Engineer: How does an antibody grip a loop whose greasy side chains and backbone groups lie close to lysine, arginine and aspartate? That is the problem at this site on a YceI family protein from Terriglobia.

The target sequence, possibly a single domain, is: MPFPNSIYRHPLLLAAVLLAPAIGSGQTGQIPTFQVIVPESKIDFHVDASVALTGVFAKWAAGLHFTTPYVQSGVLELIVQAASVKAGSSLKEGKLKGNDFFAVKENPEITFRSKKIVLTGTDAYRVDGDFTIRGLTKEESLTLNYSPDRPDEGRIRGRMVFDRRQYGMTHGIPLIKIADRVEVGVDLKIRRLSGPRPIQKKE

The starting antibody Fv is: VH: DVQLQESGPSLVKPSQTLSLTCSVTGDSVSEDYWSWIRKFPGNRLEYMGYVDKYGDADYNPSLKSRISITRDTSKNQYYLDLNSVTTEDTATYYCANYGLEYWGQGTLVTVSA VL: DIVLTQSPATLSVTPGNSVSLSCRASQSVDDFLHWYQQKSHESPRLLIKAASTLLSGIPSRFSGSGSGTDFTLSINSVETEDFGMYFCQQYSGDPVTFGGGTKLEIK

In silico complex, binder last:
């Protein structure tokens, strides 16, 4: 169904829904606030297979929220519409949405909510959190790197690896041997809206 | 090189169970998925099913009530059991890897009273 | 089940000439289609993966084309070793199915 502009092509509207911001001006506090710039951001996955199986999600939202000036207080939340997967082939996309993979009819959202951020190097972090796919929630880790572009903008690049069998994905595409290991890529352009840069504290 | 070899009886009576073995060399049965295919007189090929690297099987719906595919990783073999056979099950049976790249030589099984 | 219809059923050719073998699917299989050769008393041999990808070790006179519902296996300058049965096989839907075959024989 063609929209003149679909909701996933106006990510600021989705980001505004996800922002419960303490939008402030002037001296609102020592706590930074951020916006994810969805048109310049991407969430994708890759699975080793006899034929490459790679996908990008067209509809998702992300939020980054702090409760103190320290990076460790950050909470990263990702909400992905599983039915929005693009994989280069309508057959692959149909398989991915089906019961052998995402099972989108019963499980429309794939989510990650961070619980702990650990500094692992210069602008490098391990982010532990709850990952939910196919209605099953398990703790997984996201390895993040931050790359600044401008004083108020930068890029978060993250990678998470999980075992699809732990989430009930034990079948696949006919004749295609598909690895259990799934790599998820997160590439978020972020803009600081208020407050100072988050303080990195050696753990 | 991966090699597969079918073995088992060439003659089975109606109503009995057809049981075949595939012996695999050059690869480990635990590392791949393994298929059975049969070719009827008249050159019609039918995919029967497979067993995955975890020992779970999936079958062609036309055979689901009668078929079992199992494996023994210690012997590097996997097996076909087809129950309640009729003369319609007369065919050359092939084992193959999941991607159907490597095939055994095939074994003709005749179902006859 | 997805039905694959191969034509012609038999194709007689003089060595040195070129041929095309047709495979038509009852619904779109995208490019999820393989081609096999089977000579007398031998097992099937995979020639072409994914409609057009020639396997290593297969002579370059073999090629495949098509997507969706219509597929072609072409043999440029047929050699005497090419005579036998040719099958197409889809893997887009369950169960996996094969075409009825084309017999390539000497004219």
């Amino acid at each position: 169904m063609p929209f003149p502009n679909s909701i996933y092509r106006h990510p600021l509207l989705l980001a505004a829904v996800l922002l419960a911001p303490a939008i402030g001006s002037g001296q609102t506090g020592q706590i930074p606030t951020f916006q994810v710039i969805v048109p310049e951001s991407k969430i994708d996955f890759h699975v080793d297979a006899s034929v490459a199986l790679t996908g990008v999600f067209a509809k998702w939202a992300a939020g980054l929220h702090f409760t103190t000036p320290y990076v460790q207080s950050g909470v990263l939340e990702l909400i992905v519409q599983a039915a929005s997967v693009k994989a280069g082939s309508s057959l692959k996309e149909g398989k991915l949405k089906g019961n052998d993979f995402f099972a989108v009819k019963e499980n429309p959202e794939i989510t990650f909510r961070s619980k702990k951020i650990v500094l692992t190097g210069t602008d490098a972090y391990r982010v532990d959190g709850d990952f939910t796919i196919r209605g099953l929630t398990k703790e997984e880790s996201l390895t993040l790197n931050y790359s600044p572009d401008r004083p108020d903008e930068g890029r978060i690049r993250g990678r998470m690896v999980f075992d699809r069998r732990q989430y009930g994905m034990t079948h696949g595409i006919p004749l295609i041997k598909i690895a259990d290991r799934v790599e998820v890529g997160v590439d978020l352009k972020i803009r600081r809206l208020s407050g100072p840069r988050p303080i990195q504290k050696k753990e | 090189d991966v090699q597969l070899q079918e073995s088992g009886p060439s003659l089975v009576k109606p109503s009995q169970t057809l049981s075949l073995t595939c012996s695999v060399t050059g690869d480990s049965v635990s590392e791949d998925y393994w298929s059975w295919i049969r070719k009827f007189p008249g050159n019609r090929l039918e995919y029967m099913g497979y067993v995955d690297k975890y020992g779970d099987a999936d079958y062609n719906p036309s055979l689901k009530s009668r078929i079992s595919i199992t494996r023994d990783t210690s012997k590097n073999q996997y097996y076909l059991d087809l129950n309640s056979v009729t003369t319609e099950d007369t065919a050359t049976y092939y084992c193959a890897n999941y991607g159907l790249e490597y095939w055994g030589q095939g074994t003709l099984v005749t179902v006859s009273a | 089940d997805i039905v694959l219809t191969q034509s012609p059923a038999t194709l007689s050719v003089t060595p040195g000439n070129s041929v095309s073998l047709s495979c038509r699917a009852s619904q779109s299989v995208d490019d999820f289609l393989h081609w096999y050769q089977q000579k007398s008393h031998e097992s099937p041999r995979l020639l072409i993966k994914a409609a057009s990808t020639l396997l290593s070790g297969i002579p370059s006179r073999f090629s495949g084309s098509g997507s969706g519902t219509d597929f072609t296996l072409s043999i440029n300058s047929v050699e005497t070793e090419d005579f036998g049965m040719y099958f197409c096989q889809q893997y887009s839907g369950d169960p996996v199915t094969f075409g009825g075959g084309t017999k390539l024989e000497i004219k």

Analyst: It has to cover nonpolar surface while giving the polar groups suitable partners. Every structure and outcome here comes from computation, and none is measured. H: and L: mark the antibody's heavy and light chains, each numbered sequentially, and residues without a prefix belong to the target.

In the starting model, H:Tyr98, H:Leu100, L:Tyr91 and L:Val96 gather around Leu175, in the loop running from Gly172 to Lys177. H:Asp32 forms a salt bridge with Lys177, and H:Tyr54 reaches Arg165 and Asp180, while L:Asp30 and L:Phe32 meet the helix carrying Leu91. Each mutant is built on the best design so far, the incumbent, and compared with it.

Engineer: What does H:p.Gly99Leu do in CDR-H3?

Analyst: Predicted binding is much weaker. The glycine only grazes Leu175, and with leucine there the model cannot place the antibody reliably. Leucine adds bulk and restricts the backbone, which this version of the loop may not accommodate, but there are no dependable contacts to confirm that. The starting design remains the incumbent.

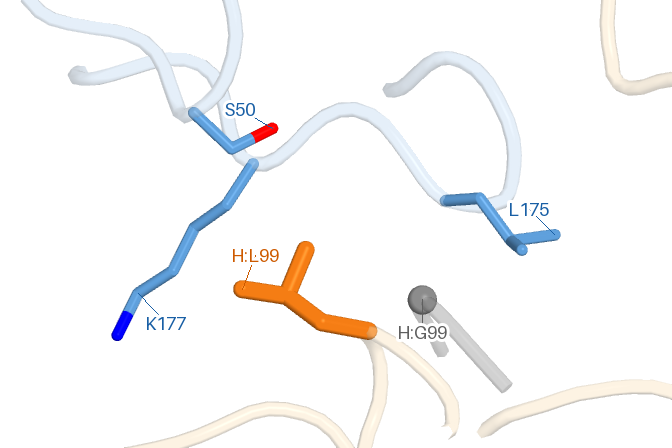
H:p.Gly99Leu is shown with target Ser50, Leu175 and Lys177, the old side chain in gray, the new one in orange and the target's residues in blue. Dashes in these pictures mark polar contacts in a single prediction; some don't hold up in repeat predictions, and the text doesn't count them.

Engineer: And H:p.Tyr98His, next door?

Analyst: That mutant is less likely to bind, by the model. The tyrosine hydrogen-bonds to the backbone of Leu175 and lies against Leu175 and Ile176. With the smaller histidine, no trustworthy arrangement emerges, so the cause stays uncertain. The mutation is not kept.

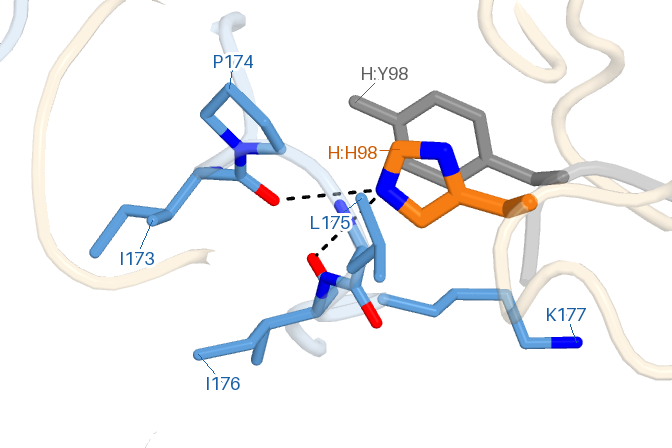
H:p.Tyr98His is shown beside the target stretch from Ile173 to Lys177.

Engineer: What about H:p.Tyr98His and H:p.Gly99Leu together, plus L:p.Pro95Val in CDR-L3?

Analyst: Predicted affinity is higher, and this mutant becomes the incumbent. H:His98 hydrogen-bonds to the backbone of Ile173, Leu175 and Ile176, and nestles against Pro174, Leu175 and Ile176. H:Leu99 now meets Ser50, Leu175 and Lys177. H:Tyr47 and H:Tyr50 pick up Pro174, and H:Tyr50 also bonds to the Gly172 backbone. In exchange, H:Asp32 and H:Tyr33 stop pressing against Lys177, and L:Tyr91 lets go of Pro174.

Neither heavy-chain mutation helps alone, so perhaps the smaller ring makes room for the leucine. Position L:95 has no lasting hold on the target as proline or valine, but it could reshape its loop. The credit belongs to the combination.

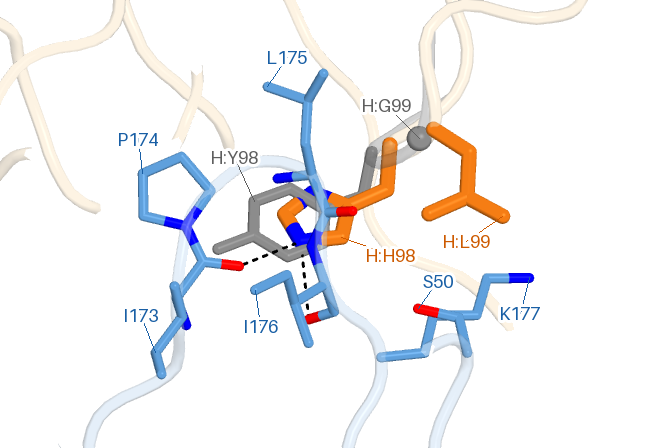
H:p.Tyr98His and H:p.Gly99Leu are shown with target Ser50 and the stretch from Ile173 to Lys177.

Engineer: How does H:p.Tyr33Arg fare in CDR-H1?

Analyst: The predicted effect is strongly negative, so the incumbent stands. The tyrosine just brushes Gly172, and the arginine mutant yields no convincing complex. A long, positive side chain near Lys177 may be repelled, though that is an inference from chemistry alone.

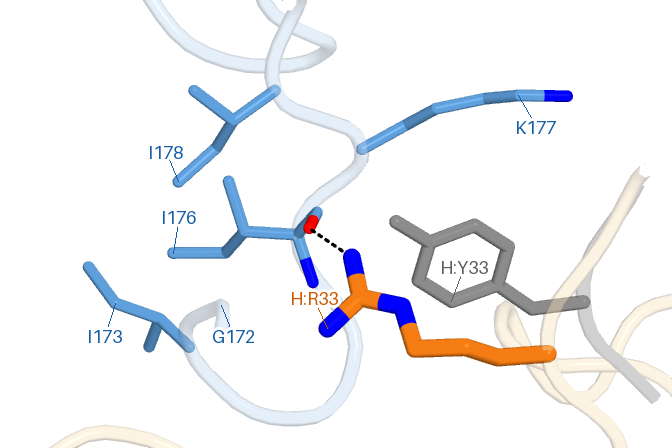
H:p.Tyr33Arg is shown with target Gly172, Ile173, Ile176, Lys177 and Ile178.

Engineer: And the opposite charge, H:p.Tyr33Asp?

Analyst: This one is expected to enhance affinity, and it is carried forward. The aspartate gives up the faint touch on Gly172 and finds no regular partner, while H:Leu99 gains contact with Ile176. A short, negative side chain may leave the target loop more room and suit the nearby lysine. That would fit the arginine result too, but the model shows no salt bridge from H:Asp33.

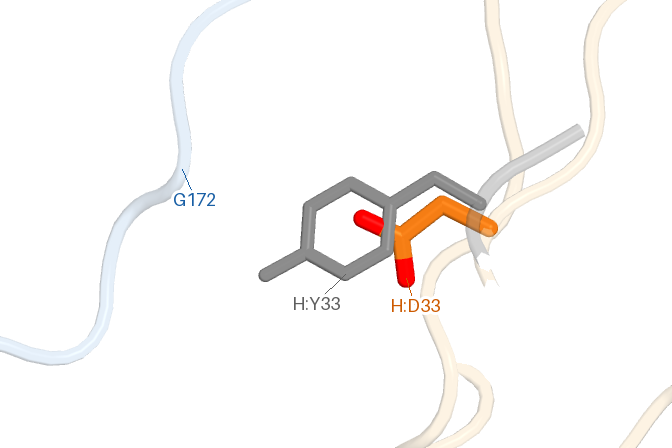
H:p.Tyr33Asp is shown with target Gly172.

Engineer: What happens with L:p.Tyr91Asp in CDR-L3?

Analyst: Predicted affinity is far lower, and the tyrosine stays. Its ring rests on Leu175 and Ile176, whereas the aspartate hydrogen-bonds to Ser50 and the antibody shifts position. New contacts appear, including a salt bridge from L:Asp31 to Lys92. However, H:Tyr47 and H:His98 both lose Pro174, and H:His98 loses its bond to the Ile173 backbone. Polar gains apparently cannot repay the loss of nonpolar cover on this loop.

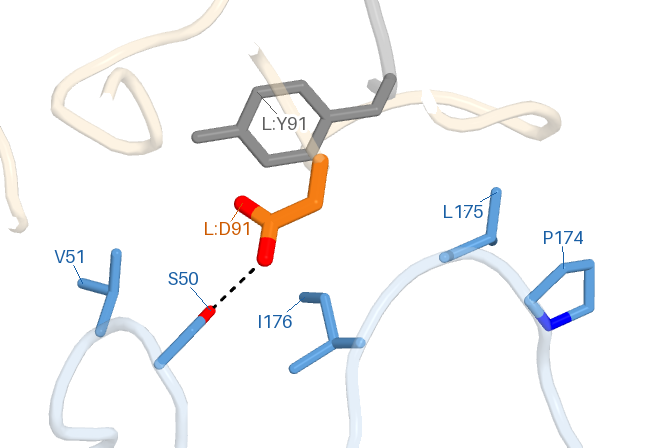
L:p.Tyr91Asp is shown with target Ser50, Val51, Pro174, Leu175 and Ile176.

Engineer: Take H:p.Asp32Gln, H:p.Tyr54Trp and H:p.Leu99Glu as a set.

Analyst: Predicted binding is weaker, so none is retained. At H:32, the salt bridge to Lys177 becomes a hydrogen bond from a neutral amide. H:Trp54 still lies against Arg165 but lacks the tyrosine's bond to Asp180. H:Glu99 bonds to Ser50 and keeps touching Lys177, yet abandons Leu175 and Ile176. H:Tyr47 also loses Leu175, while H:Lys53 gains a salt bridge to Asp180. Any of the three mutations could account for the decline.

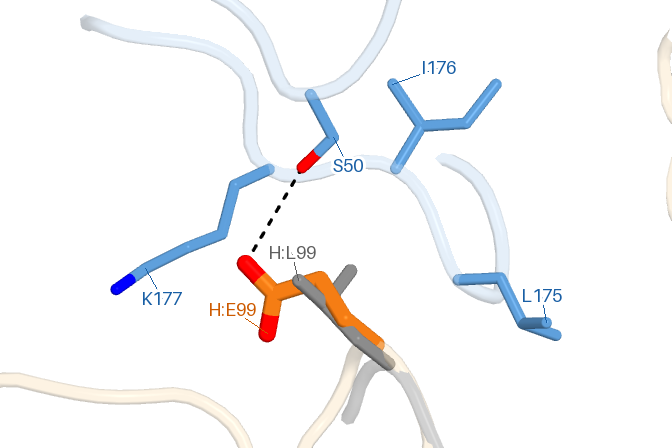
H:p.Leu99Glu is shown with target Ser50, Leu175, Ile176 and Lys177.

Engineer: What about H:p.Tyr54Ser by itself, in CDR-H2?

Analyst: By the model, it is much less likely to bind, and the incumbent holds. Tyrosine lays its ring against Arg165 and hydrogen-bonds to Asp180. Serine hardly reaches the arginine and makes no bond to the aspartate. It has a hydroxyl too, so the position probably needs the ring, both as a surface and to carry that hydroxyl far enough.

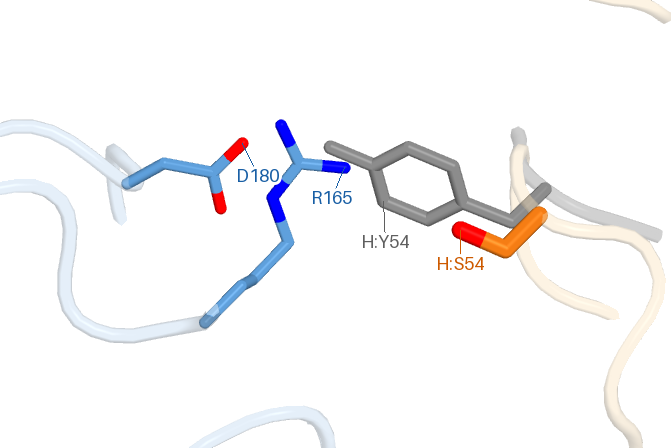
H:p.Tyr54Ser is shown with target Arg165 and Asp180.

Engineer: Suppose H:p.Tyr50Phe, the reversion H:p.His98Tyr and L:p.Tyr91Asn come together?

Analyst: They are expected to reduce affinity sharply, and all are discarded. H:Phe50 no longer holds Pro174. H:Tyr98 keeps the backbone bond to Leu175, but not the histidine's bonds to Ile173 and Ile176 or its contact with Pro174. L:Asn91 touches Pro174 and Leu175 and bonds to the Pro174 backbone, leaving Ile176 behind.

L:Phe32 picks up Ile176 and the L:Ser92 backbone bonds to Lys95, but H:Tyr47 loses Pro174, and H:Leu99 loses Leu175 and Ile176. The heavy chain's grip on the loop seems to loosen broadly, though no single mutation can be blamed.

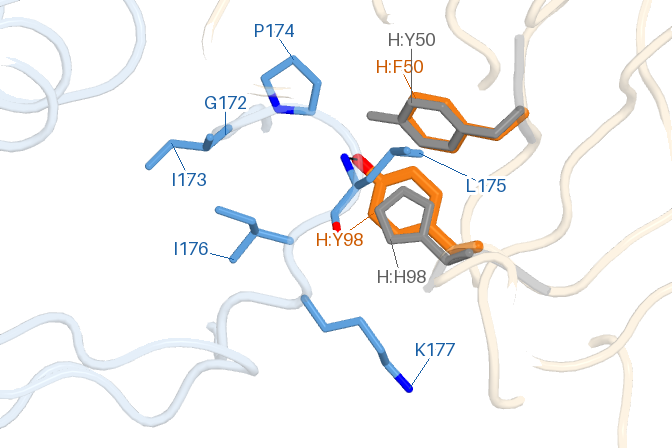
H:p.His98Tyr and H:p.Tyr50Phe are shown with the target stretch from Gly172 to Lys177.

Engineer: What does L:p.Leu33Phe do in CDR-L1?

Analyst: Its predicted effect is positive, making this mutant the new incumbent. Neither leucine nor phenylalanine engages the target consistently, so the contacts offer no explanation. The larger side chain might brace the loop carrying L:Asp30 and L:Phe32, but that is conjecture.

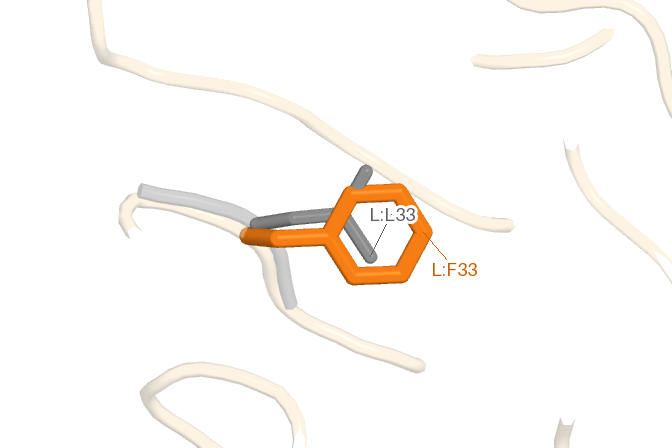
L:p.Leu33Phe is shown, with no target residue near enough to be drawn.

Engineer: How about L:p.Tyr91Val?

Analyst: Predicted binding is far weaker, and tyrosine is kept. Valine touches Leu175 but falls short of Ile176. H:His98 gains a backbone bond to Leu175, while H:Tyr47 loses Pro174 and H:Tyr50 loses its bond to Gly172. Being nonpolar is evidently not enough. Aspartate, asparagine and valine all miss Ile176 from here, which suggests that the ring's size and reach matter.

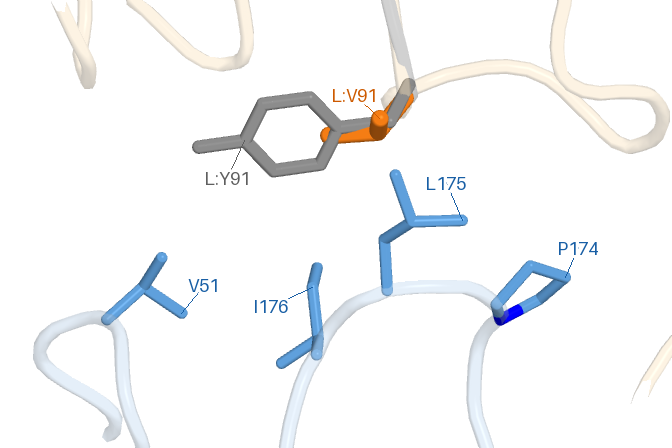
L:p.Tyr91Val is shown with target Val51, Pro174, Leu175 and Ile176.

Engineer: And L:p.Ser28Phe in CDR-L1?

Analyst: Predicted affinity is essentially unchanged, so the incumbent keeps its serine. That serine only skims Leu91, whereas phenylalanine settles against it, and H:His98 gains contact with Lys177. Extra contact at the edge of the site may bury too little surface to matter.

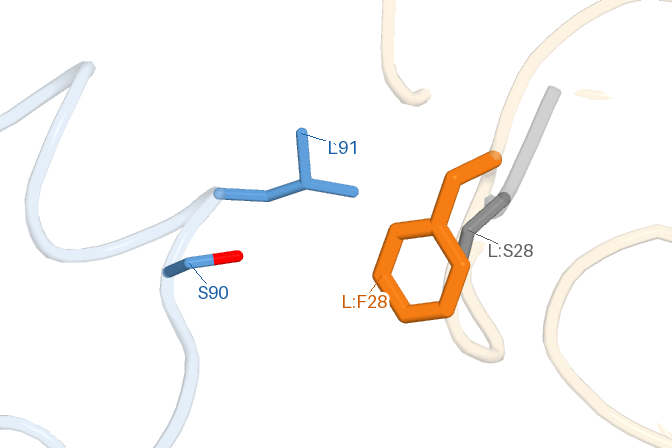
L:p.Ser28Phe is shown with target Ser90 and Leu91.

Engineer: What comes of H:p.Asp32Trp in CDR-H1?

Analyst: The mutant is less likely to bind, according to the model, and is set aside. Tryptophan leans on Lys177 in place of the salt bridge, and H:Leu99 loses its own contact with that lysine. This position appears to favor a negative charge, which is consistent with the glutamine-containing mutant, although that one has other changes.

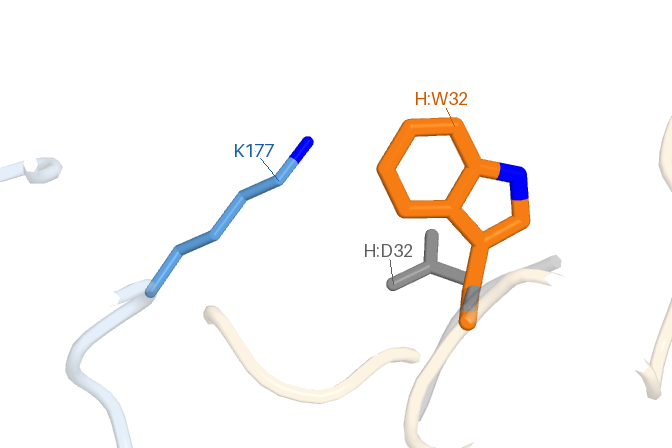
H:p.Asp32Trp is shown with target Lys177.

Engineer: And H:p.Asp52His in CDR-H2?

Analyst: It is expected to reduce affinity, so the aspartate stays. Aspartate has only a glancing contact with Thr170, and histidine is similarly tentative with Thr170 and Gly172. H:Tyr50 even gains contact with Ile173 and a bond to its backbone. The lost charge may matter, but the contacts do not account for the decline.

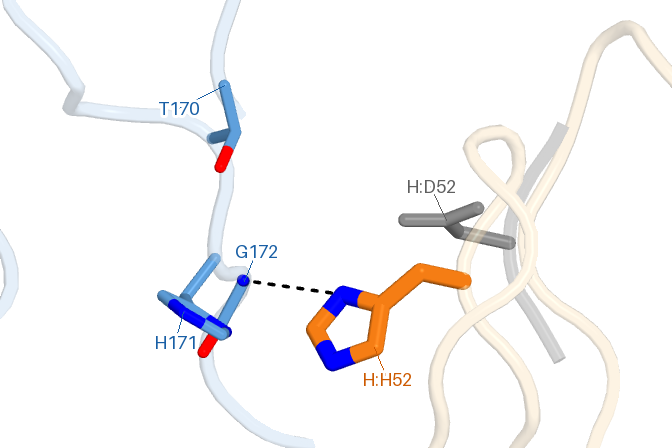
H:p.Asp52His is shown with target Thr170, His171 and Gly172.

Engineer: Which design comes out best overall?

Analyst: The one carrying H:p.Tyr33Asp, H:p.Tyr98His, H:p.Gly99Leu, L:p.Leu33Phe and L:p.Pro95Val. Its predicted binding is much stronger than the starting design's, and the model is confident about its interface.

Its sequence is: VH: DVQLQESGPSLVKPSQTLSLTCSVTGDSVSEDDWSWIRKFPGNRLEYMGYVDKYGDADYNPSLKSRISITRDTSKNQYYLDLNSVTTEDTATYYCANHLLEYWGQGTLVTVSA VL: DIVLTQSPATLSVTPGNSVSLSCRASQSVDDFFHWYQQKSHESPRLLIKAASTLLSGIPSRFSGSGSGTDFTLSINSVETEDFGMYFCQQYSGDVVTFGGGTKLEIK

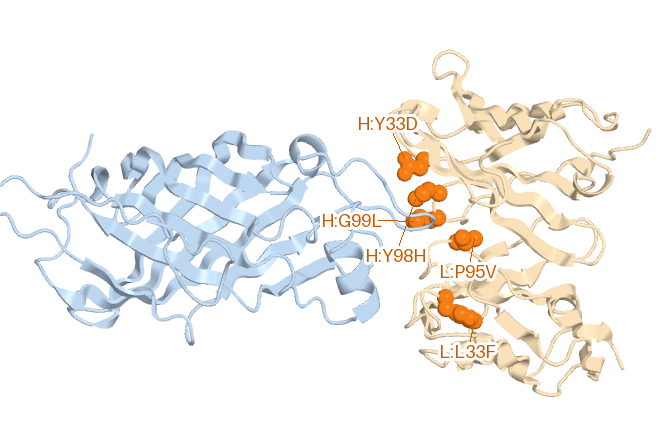
The whole final complex is shown with the target in pale blue, the antibody in pale orange and the side chains that differ from the start as orange spheres.

Engineer: So what does this target want from a binder?

Analyst: The predictions favor enclosing Pro174, Leu175 and Ile176 while hydrogen-bonding to that loop's backbone. H:Tyr47, H:Tyr50, H:Leu99, H:Leu100, L:Val96 and the large ring of L:Tyr91 supply the cover, and H:His98 and H:Tyr50 supply the bonds. H:His98 and H:Leu99 are favored as a set with L:Val95, and neither helps alone.

Around that core, the model prefers aspartate at H:32 for Lys177 and tyrosine at H:54 for Arg165 and Asp180, with L:Asp30 and L:Phe32 still holding the Leu91 region. H:Asp33 and L:Phe33 appear to help indirectly. The predictions argue against arginine at H:33, histidine at H:52, shrinking L:Tyr91 or H:Tyr54, removing the charge at H:32, and trading nonpolar cover of the central loop for scattered polar contacts.